The starting design is an antibody Fv whose heavy and light chains sit together against a largely helical face of the anti-sigma factor antagonist from an Aeromonadales bacterium.

Target: MGISVNISGDKKTATIKVNGRFDFSLHNEFRKSYKDVDMTSGQYLVDLSGTDYLDSSALGMLLLLKEQADSQSCSVKLTGFTDEIKEILVIASFDKIFTLG

Starting design: VH: EVQLQESGPSLVKPSQTLSLTCSVTGDALISLIISWIRKFPGNKLEYMGYIDLFDNTLYHPSLKSRISITRDTSKNQHYLQLSSVTTEDTATYYCANLQFDYWGEGTLVTVSA VL: DIVLTQSPATLSVTPGDSVSLSCRASQSIDDNLHWYQQKSHESPRLLIKYATTLQSGIPSRFSGSGSGTDFTLSINSVETEDFGMYFCQQDYKELPTFGGGTKLEIK

Predicted structure:
């Protein structure tokens, strides 16, 4: 399974873990992991520890999550990424939009 | 504010190569991934392709033998080349960002002898 | 390729009428269907993402519904600025495709 999601008991944190290549093949699973999450003033945590590959489709998927999170007054944190993926995120200016952990 | 602007010749002869530039101003994130779309006479839209941050391309299968999309990140410009054009390539050509919420004004290219 | 079929090709209405525009996909695309408006001599304008999500700045008289293969764009009480072309677009597969469009024109 490429995407797993866990909502904390207090409904303040939704953790989305990406396993395998974070590319277009995951676009439906990724959106399904968060589209029905009913959370206010919480945090989405995207755990990238299961992937070492990220492409432009993945950047678009993260931006869509950010759009929903903003509508819910939620933050989005990206974590667990390799140094190579961090460099991609910084080049794309994602450090100015997301919290990078 | 974000602006996308297509530029290039408005008239191209059959068998030549159509070359267009998309210039992006404003937000550097928007300029990273730009798609090309064209609208034919009769209002049909066709997605043509894009180039990503890693210089990987996605092209419409019917265009794959004739299309080349490239970019110059230092200039915030993306380039479209379509070789061996025919009158059936007459269309308005647009560039748009990844989310398709910003589009250029479009440029009409007529292919005519 | 996923083919999107829009109907009708042309819809002639009087301002104040309410209308529905259809988009049918050749296979299920879940809710990966987006709607655009294009007025004469303008670029396309995104109205609705993911079948139902109204975009910021778009009047509330626009709404979308459907999933799977059958999708509808509704305009409640058409205004004069609404006349133009309407396109659906899918991104369920990596290669996006567009419908053939519906022209909304004044009767």
């Amino acid at each position: 399974m490429g995407i797993s999601v866990n909502i904390s008991g207090d409904k303040k944190t939704a953790t989305i873990k990406v396993n395998g290549r974070f590319d277009f093949s995951l676009h439906n699973e990724f959106r399904k992991s968060y589209k029905d999450v009913d959370m206010t003033s919480g945090q989405y945590l995207v755990d990238l520890s299961g992937t070492d590959y990220l492409d432009s489709s993945a950047l678009g998927m993260l931006l869509l999550l950010k759009e929903q999170a903003d509508s819910q007054s939620c933050s989005v944190k990206l974590t667990g990424f390799t140094d190579e993926i961090k460099e991609i995120l910084v080049i794309a200016s994602f450090d100015k939009i997301f919290t990078l952990g | 504010e974000v602006q996308l602007q297509e530029s290039g010749p408005s008239l191209v002869k059959p068998s030549q190569t159509l070359s267009l530039t998309c210039s992006v101003t404003g937000d550097a994130l928007i300029s990273l991934i730009i798609s090309w779309i064209r609208k034919f006479p009769g209002n049909k839209l066709e997605y043509m392709g894009y180039i990503d941050l890693f210089d990987n391309t996605l092209y419409h299968p019917s265009l794959k033998s004739r299309i080349s999309i490239t970019r110059d990140t230092s200039k915030n410009q993306h380039y479209l080349q379509l070789s061996s054009v025919t009158t059936e390539d007459t269309a308005t050509y647009y560039c748009a960002n990844l989310q398709f919420d910003y589009w250029g004004e479009g440029t009409l290219v007529t292919v005519s002898a | 390729d996923i083919v999107l079929t829009q109907s009708p090709a042309t819809l002639s209405v009087t301002p104040g009428d309410s209308v529905s525009l259809s988009c049918r996909a050749s296979q299920s695309i879940d809710d990966n269907l987006h709607w655009y408006q294009q007025k004469s001599h303008e670029s396309p304008r995104l109205l609705i993402k993911y079948a139902t999500t109204l975009q910021s700045g778009i009047p509330s008289r626009f709404s979308g519904s459907g999933s799977g293969t059958d999708f509808t764009l509704s305009i409640n009480s058409v205004e004069t600025e609404d006349f133009g072309m309407y396109f659906c677009q899918q991104d369920y597969k990596e290669l996006p495709t567009f419908g053939g469009g519906t022209k909304l024109e004044i009767k």

Nothing here is measured in a laboratory: both the structures and the effect of each change are computed. Binder residues are marked heavy or light, and numbering is sequential along each chain.

The heavy chain makes mostly nonpolar contacts. Heavy L29 rests on target A92 and F94, heavy L32 on A92, heavy I33 on S56, heavy F54 on I88 and heavy Q99 on L64. The light chain is more polar. Light D31 forms salt bridges with target R31 and K35, and light K49 with E67. Light N32 hydrogen-bonds to target N28, light Y92 makes a backbone hydrogen bond to H27, light Y50 lies against R31 and L64, and light E94 against F24. Each variant is built on the best design so far, the baseline, and compared with it.

Do heavy L53I and light Q55R strengthen the binder's modelled hold on the target?

Prediction: No, binding stays roughly where it was. In CDR-H2, isoleucine settles against target L59, which leucine only grazes, and heavy D52 gains contact with target S56. Light 55 has no lasting partner as either residue. The extra packing brings no evident benefit, and the baseline stands.

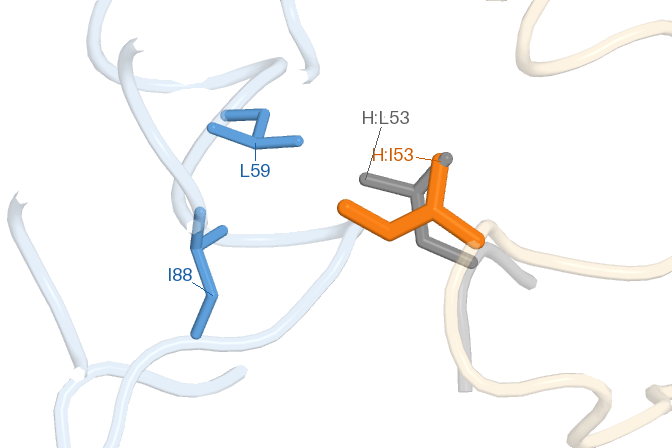
Heavy L53I beside target L59 and I88, with the old side chain gray, the new one orange and target residues blue. Here and below, any dashes link polar atoms that lie close in one sampled model; only those that persist from model to model count as bonds in the text.

Is predicted binding enhanced by the light Y92R variant?

Prediction: No, it is diminished. This CDR-L3 position keeps its backbone bond to target H27, and arginine adds contact with N28. Elsewhere, heavy D52 meets target S56 while heavy L29 leaves target A92. A positive charge may be unwelcome near a target helix that already carries R31 and K32. Tyrosine stays.

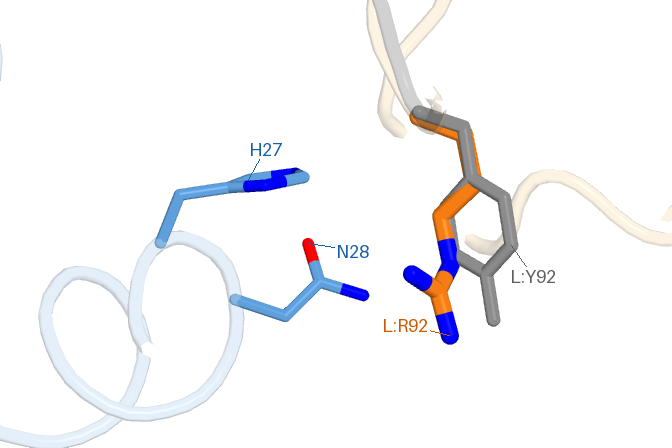
Light Y92R with target H27 and N28.

May I ask whether heavy L32Y with light K49R is bad news for computed binding?

Prediction: No, it's good news, and this variant becomes the baseline. In the framework, light R49 keeps lysine's salt bridge to target E67 and also lies against L64. In CDR-H1, heavy 32 trades packing on target A92 for a faint touch on I91. Arginine's longer reach and broad, flat tip could explain the gain, though this pair alone cannot separate the changes.

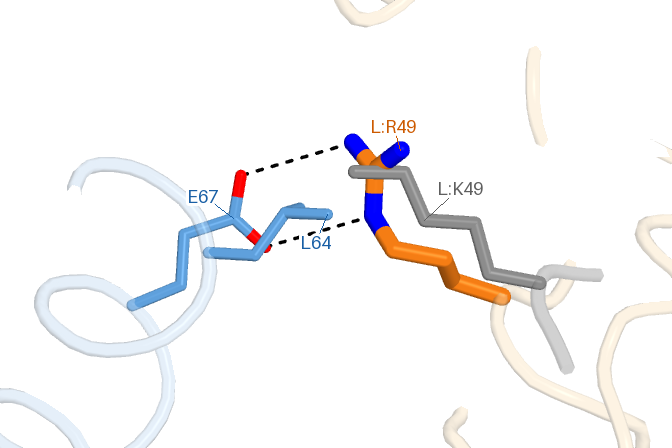
Light K49R with target L64 and E67.

Is the heavy Q99D variant expected to bind more tightly than the baseline?

Prediction: No, binding is much weaker. In the baseline, this CDR-H3 glutamine lies on target L63 and L64 and hydrogen-bonds to E67. The shorter aspartate loses those contacts and puts a negative charge near E67, which also loses its salt bridge with light R49. Repulsion and lost packing probably both contribute, and the change is dropped.

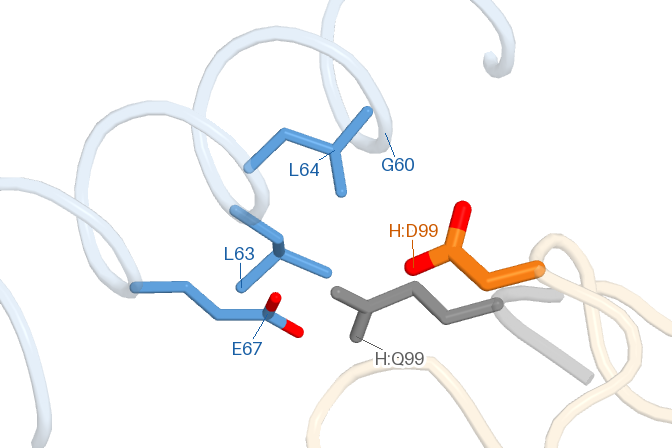
Heavy Q99D among target G60, L63, L64 and E67.

Do light D30N and light Y92L weaken modelled binding?

Prediction: Yes, greatly, so neither is kept. In CDR-L1, light D30 has a salt bridge to target K32 in the baseline, whereas neutral asparagine merely brushes N28. Light L92 keeps the backbone bond to target H27 but loses the packing that tyrosine now makes on N28, and heavy L29 slips off target A92. The missing charge pair is a plausible cause, but either change could be responsible.

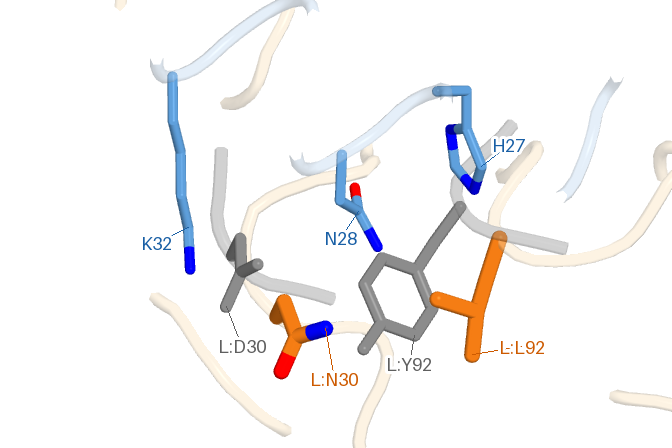
Light Y92L and light D30N with target H27, N28 and K32.

Does heavy L53S weaken or strengthen the predicted association?

Prediction: It weakens it sharply. Leucine only skims target S56, L59 and A92, yet the small, polar serine holds no contact at all, and heavy L29 loses target L63 and A92 as well. Since isoleucine is tolerated here, nonpolar bulk may help support the neighbouring loop. Leucine remains.

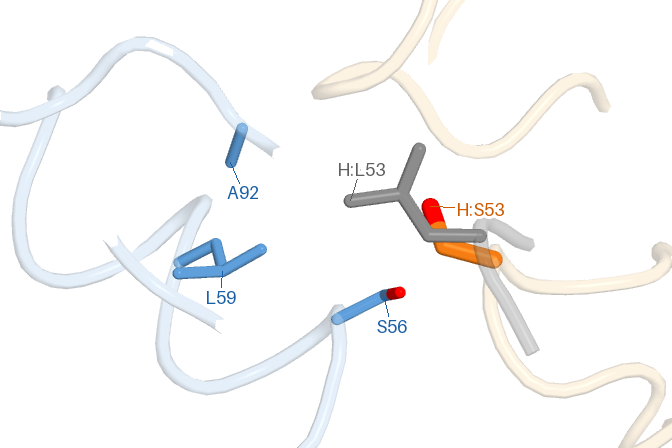
Heavy L53S with target S56, L59 and A92.

Do light Y50D and light Y92F strengthen the computed grip on the target?

Prediction: No, binding gets far weaker, and both are discarded. In CDR-L2, aspartate gains a salt bridge to target R31 but gives up tyrosine's contact with L64. Light F92 leaves target H27 and N28 and just grazes F24, while light D91 takes over the backbone bond to H27. Light R49 loses its bridge to target E67, and heavy F54 its contact with target D55. A new salt bridge apparently cannot repay such widespread losses.

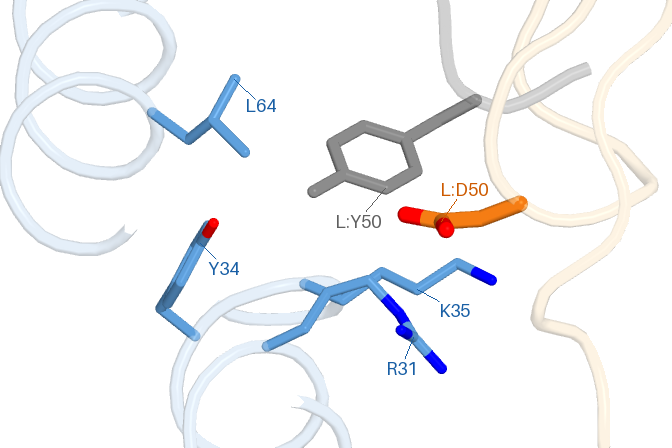
Light Y50D with target R31, Y34, K35 and L64.

Is modelled binding enhanced by the light Y92E variant?

Prediction: Yes, it is enhanced, and glutamate joins the baseline. The backbone bond to target H27 persists, and packing against N28 becomes a hydrogen bond. A carboxylate accepts hydrogen bonds well and probably suits this positively charged helix, a reading that also fits the setback with arginine.

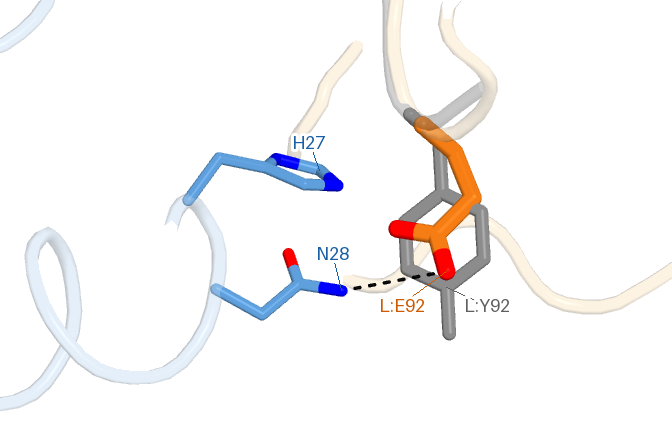
Light Y92E with target H27 and N28.

Would you say heavy Y32L is bad news for predicted binding?

Prediction: No, it's neither good nor bad. Tyrosine leans on target I91 in this baseline, and leucine returns to A92, apparently an even trade. This suggests that light K49R supplies the gain in the earlier pair. The baseline keeps heavy Y32.

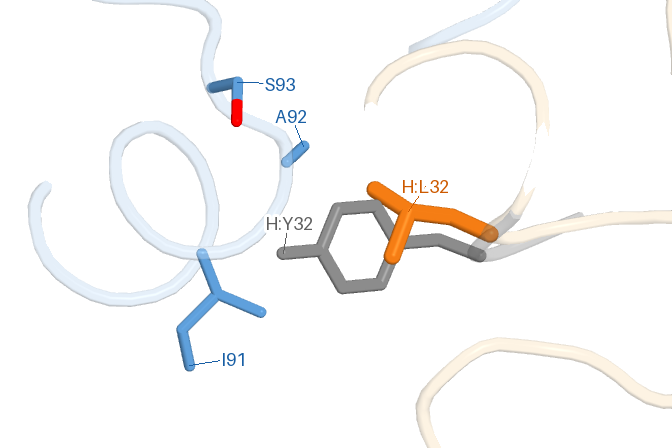
Heavy Y32L with target I91, A92 and S93.

Should we expect heavy L29W with light E94F to bind more tightly than the baseline?

Prediction: No, binding is far weaker. In CDR-H1, leucine fits against target L63, A92, F94 and I97, while tryptophan retains only L63 and I97. In CDR-L3, phenylalanine makes less contact with target F24 than glutamate does. The rings may fit these sites poorly despite being hydrophobic, though their separate effects are unknown. Neither goes forward.

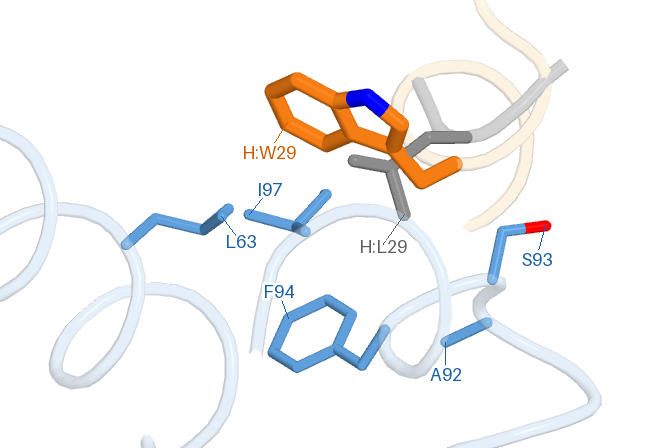
Heavy L29W with target L63, A92, S93, F94 and I97.

Do heavy F54T and light R49K weaken computed binding?

Prediction: Yes, they do, and the baseline stands. In CDR-H2, the small threonine scarcely reaches target I88, where phenylalanine sits snugly. Light K49 here preserves both the contact with target L64 and the bridge to E67. The visible loss is at heavy 54, but the lysine may contribute too.

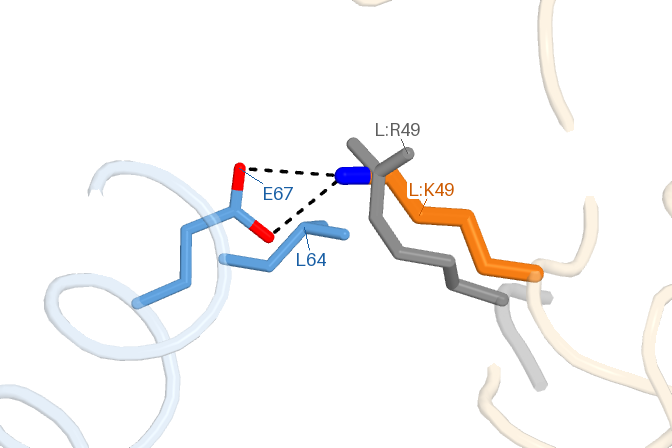
Light R49K with target L64 and E67.

Does heavy Q99L with light D91Q weaken or strengthen the modelled association?

Prediction: It strengthens it, and both changes enter the baseline. Heavy Q99 by now rests only on target L63, whereas leucine covers L63 and L64. Light 91, in CDR-L3, brushes target F24 and H27 either way. Heavy Y32 loses target I91, and heavy L53 loses target L59. Matching leucine to a pair of leucines plausibly outweighs those losses, although removing the light-chain charge may also help.

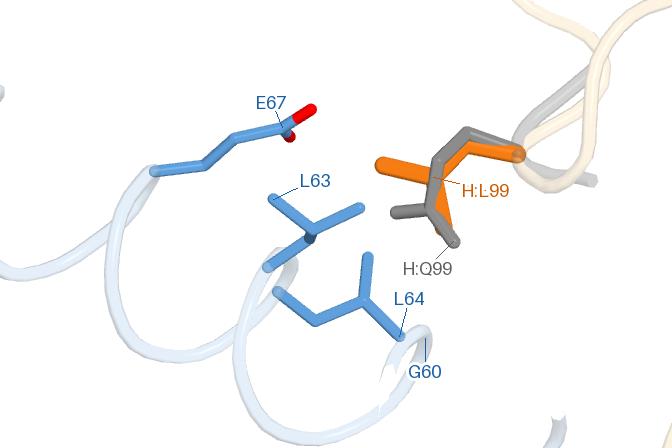
Heavy Q99L among target G60, L63, L64 and E67.

Do light R49K and light K93T strengthen the binder's predicted hold?

Prediction: No, binding gets weaker. Light K49 bridges to target E67 but no longer lies on L64. Light 93, in CDR-L3, only skims target F24 before and after, and heavy I30 gains contact with target L59. The lost L64 contact is a reasonable suspect, and both changes are left behind.

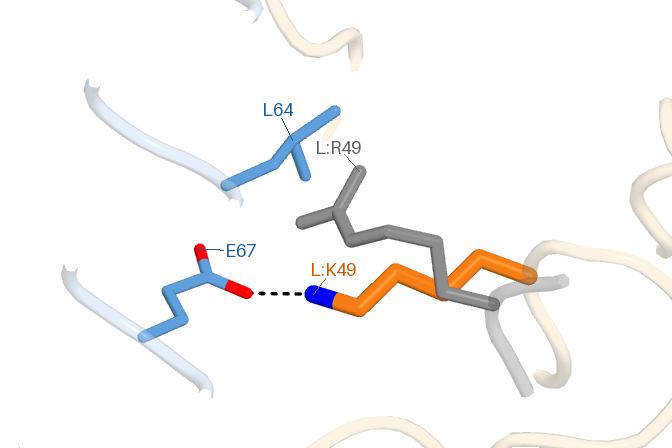
Light R49K beside target L64 and E67.

Is computed binding enhanced by light D31I together with light N32Q?

Prediction: No, it is greatly diminished. Isoleucine cannot replace aspartate's salt bridges to target R31 and K35 and finds no stable partner. Light 32 hydrogen-bonds to target E87 instead of N28, and the whole binder sits differently. These CDR-L1 residues probably help set its orientation, and the baseline retains the originals.

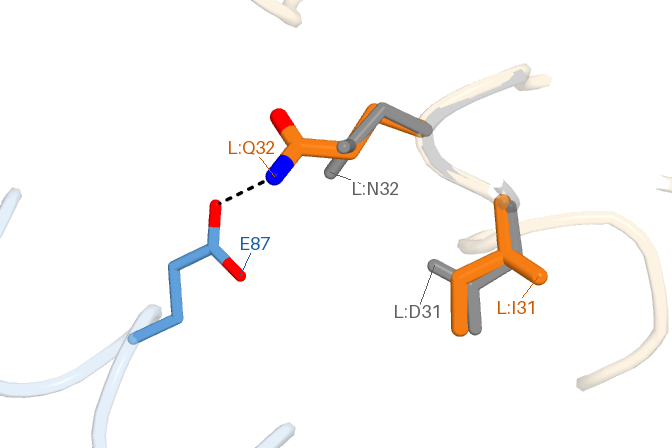
Light N32Q and light D31I with target E87, the old binder laid onto the new pose.

If I may ask, is heavy L98I with light R49K bad news for modelled binding?

Prediction: Yes, it's bad news, so neither is adopted. In CDR-H3, leucine lies over target G60, where the lack of a side chain leaves room, while isoleucine, branched nearer the backbone, meets S56 instead. Light K49 keeps its bridge to target E67 but loses L64. Every return to lysine so far fares worse, though always alongside another change.

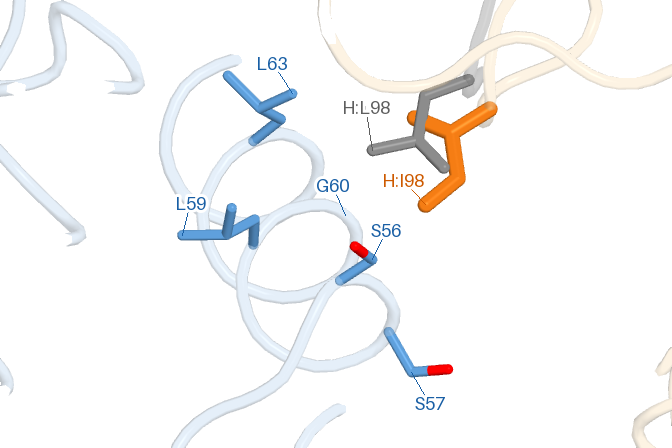
Heavy L98I with target S56, S57, L59, G60 and L63.

Is the variant with heavy L29F and light D31I expected to bind more tightly than the baseline?

Prediction: No, binding is much weaker. The binder shifts to another pose, with heavy F29 against target G60, L63, L64 and E67 instead of leucine's L63 and I97. Light I31 again forfeits the bridges to target R31 and K35. Both repositioned variants share light D31I, which implicates it without isolating it. The baseline stays.

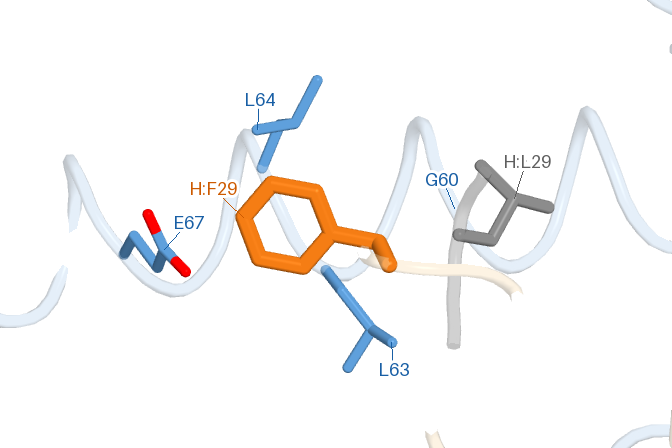
Heavy L29F with target G60, L63, L64 and E67, the old binder laid onto the new pose.

Do heavy Y32L and heavy I33R weaken predicted binding?

Prediction: No, they strengthen it, and both are kept. Heavy Y32 has no lasting contact in this baseline, whereas leucine nestles against target L59, A92 and F94. Next to it in CDR-H1, arginine replaces isoleucine's packing on target S56 with hydrogen bonds to S56 and S57. Heavy D52 also gains packing and a hydrogen bond with target S56, and heavy L53 regains target L59. The earlier neutral result for heavy Y32L points toward arginine, but leucine fits differently here, so they may act together.

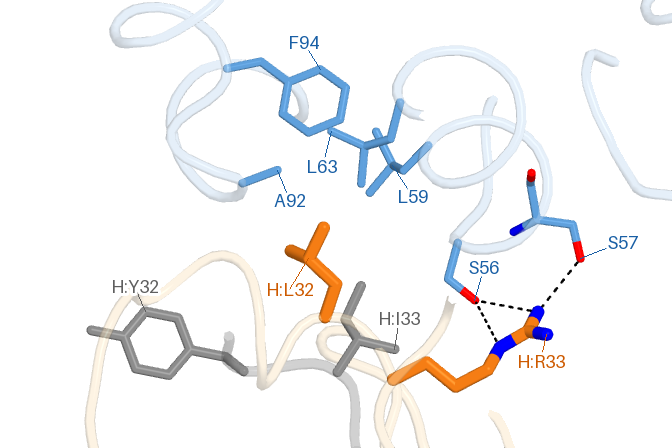
Heavy Y32L and heavy I33R with target S56, S57, L59, L63, A92 and F94.

This variant is the best overall, with a confidently modelled interface and far better predicted binding than the start. Its net changes are heavy I33R and Q99L and light K49R, D91Q and Y92E.

Final design: VH: EVQLQESGPSLVKPSQTLSLTCSVTGDALISLRISWIRKFPGNKLEYMGYIDLFDNTLYHPSLKSRISITRDTSKNQHYLQLSSVTTEDTATYYCANLLFDYWGEGTLVTVSA VL: DIVLTQSPATLSVTPGDSVSLSCRASQSIDDNLHWYQQKSHESPRLLIRYATTLQSGIPSRFSGSGSGTDFTLSINSVETEDFGMYFCQQQEKELPTFGGGTKLEIK

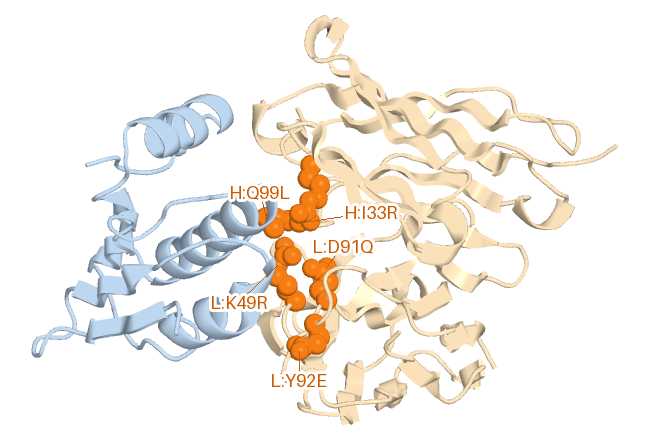
The final complex, with the target pale blue, the binder pale orange and side chains that differ from the start as orange spheres.

What, then, does this target want from a binder? Along the target helix from H27 to K35, the predictions favor acids and hydrogen-bonding groups: light D30 for target K32, light D31 for R31 and K35, and light N32 and E92 for N28. On the nonpolar surface formed by target L59, G60, L63, L64, A92, F94 and I97, they favor leucines at heavy 29, 32, 53, 98 and 99, with some latitude at 32 and 53. The rings of heavy F54 and light Y50 cover target I88 and L64, while heavy R33 and D52 offer hydrogen bonds at the target's S56 and S57 patch. Arginine is preferred at light 49, where it rests on target L64, although the final model lacks its bridge to E67 and leaves heavy D101 near that like charge.

The predictions disfavor an acid at heavy 99, arginine at light 92 and a small polar residue at heavy 53. Less certainly, because those changes come in pairs, they also argue against aromatic bulk at heavy 29, removing the rings at heavy 54 or light 50, and stripping the acids from CDR-L1.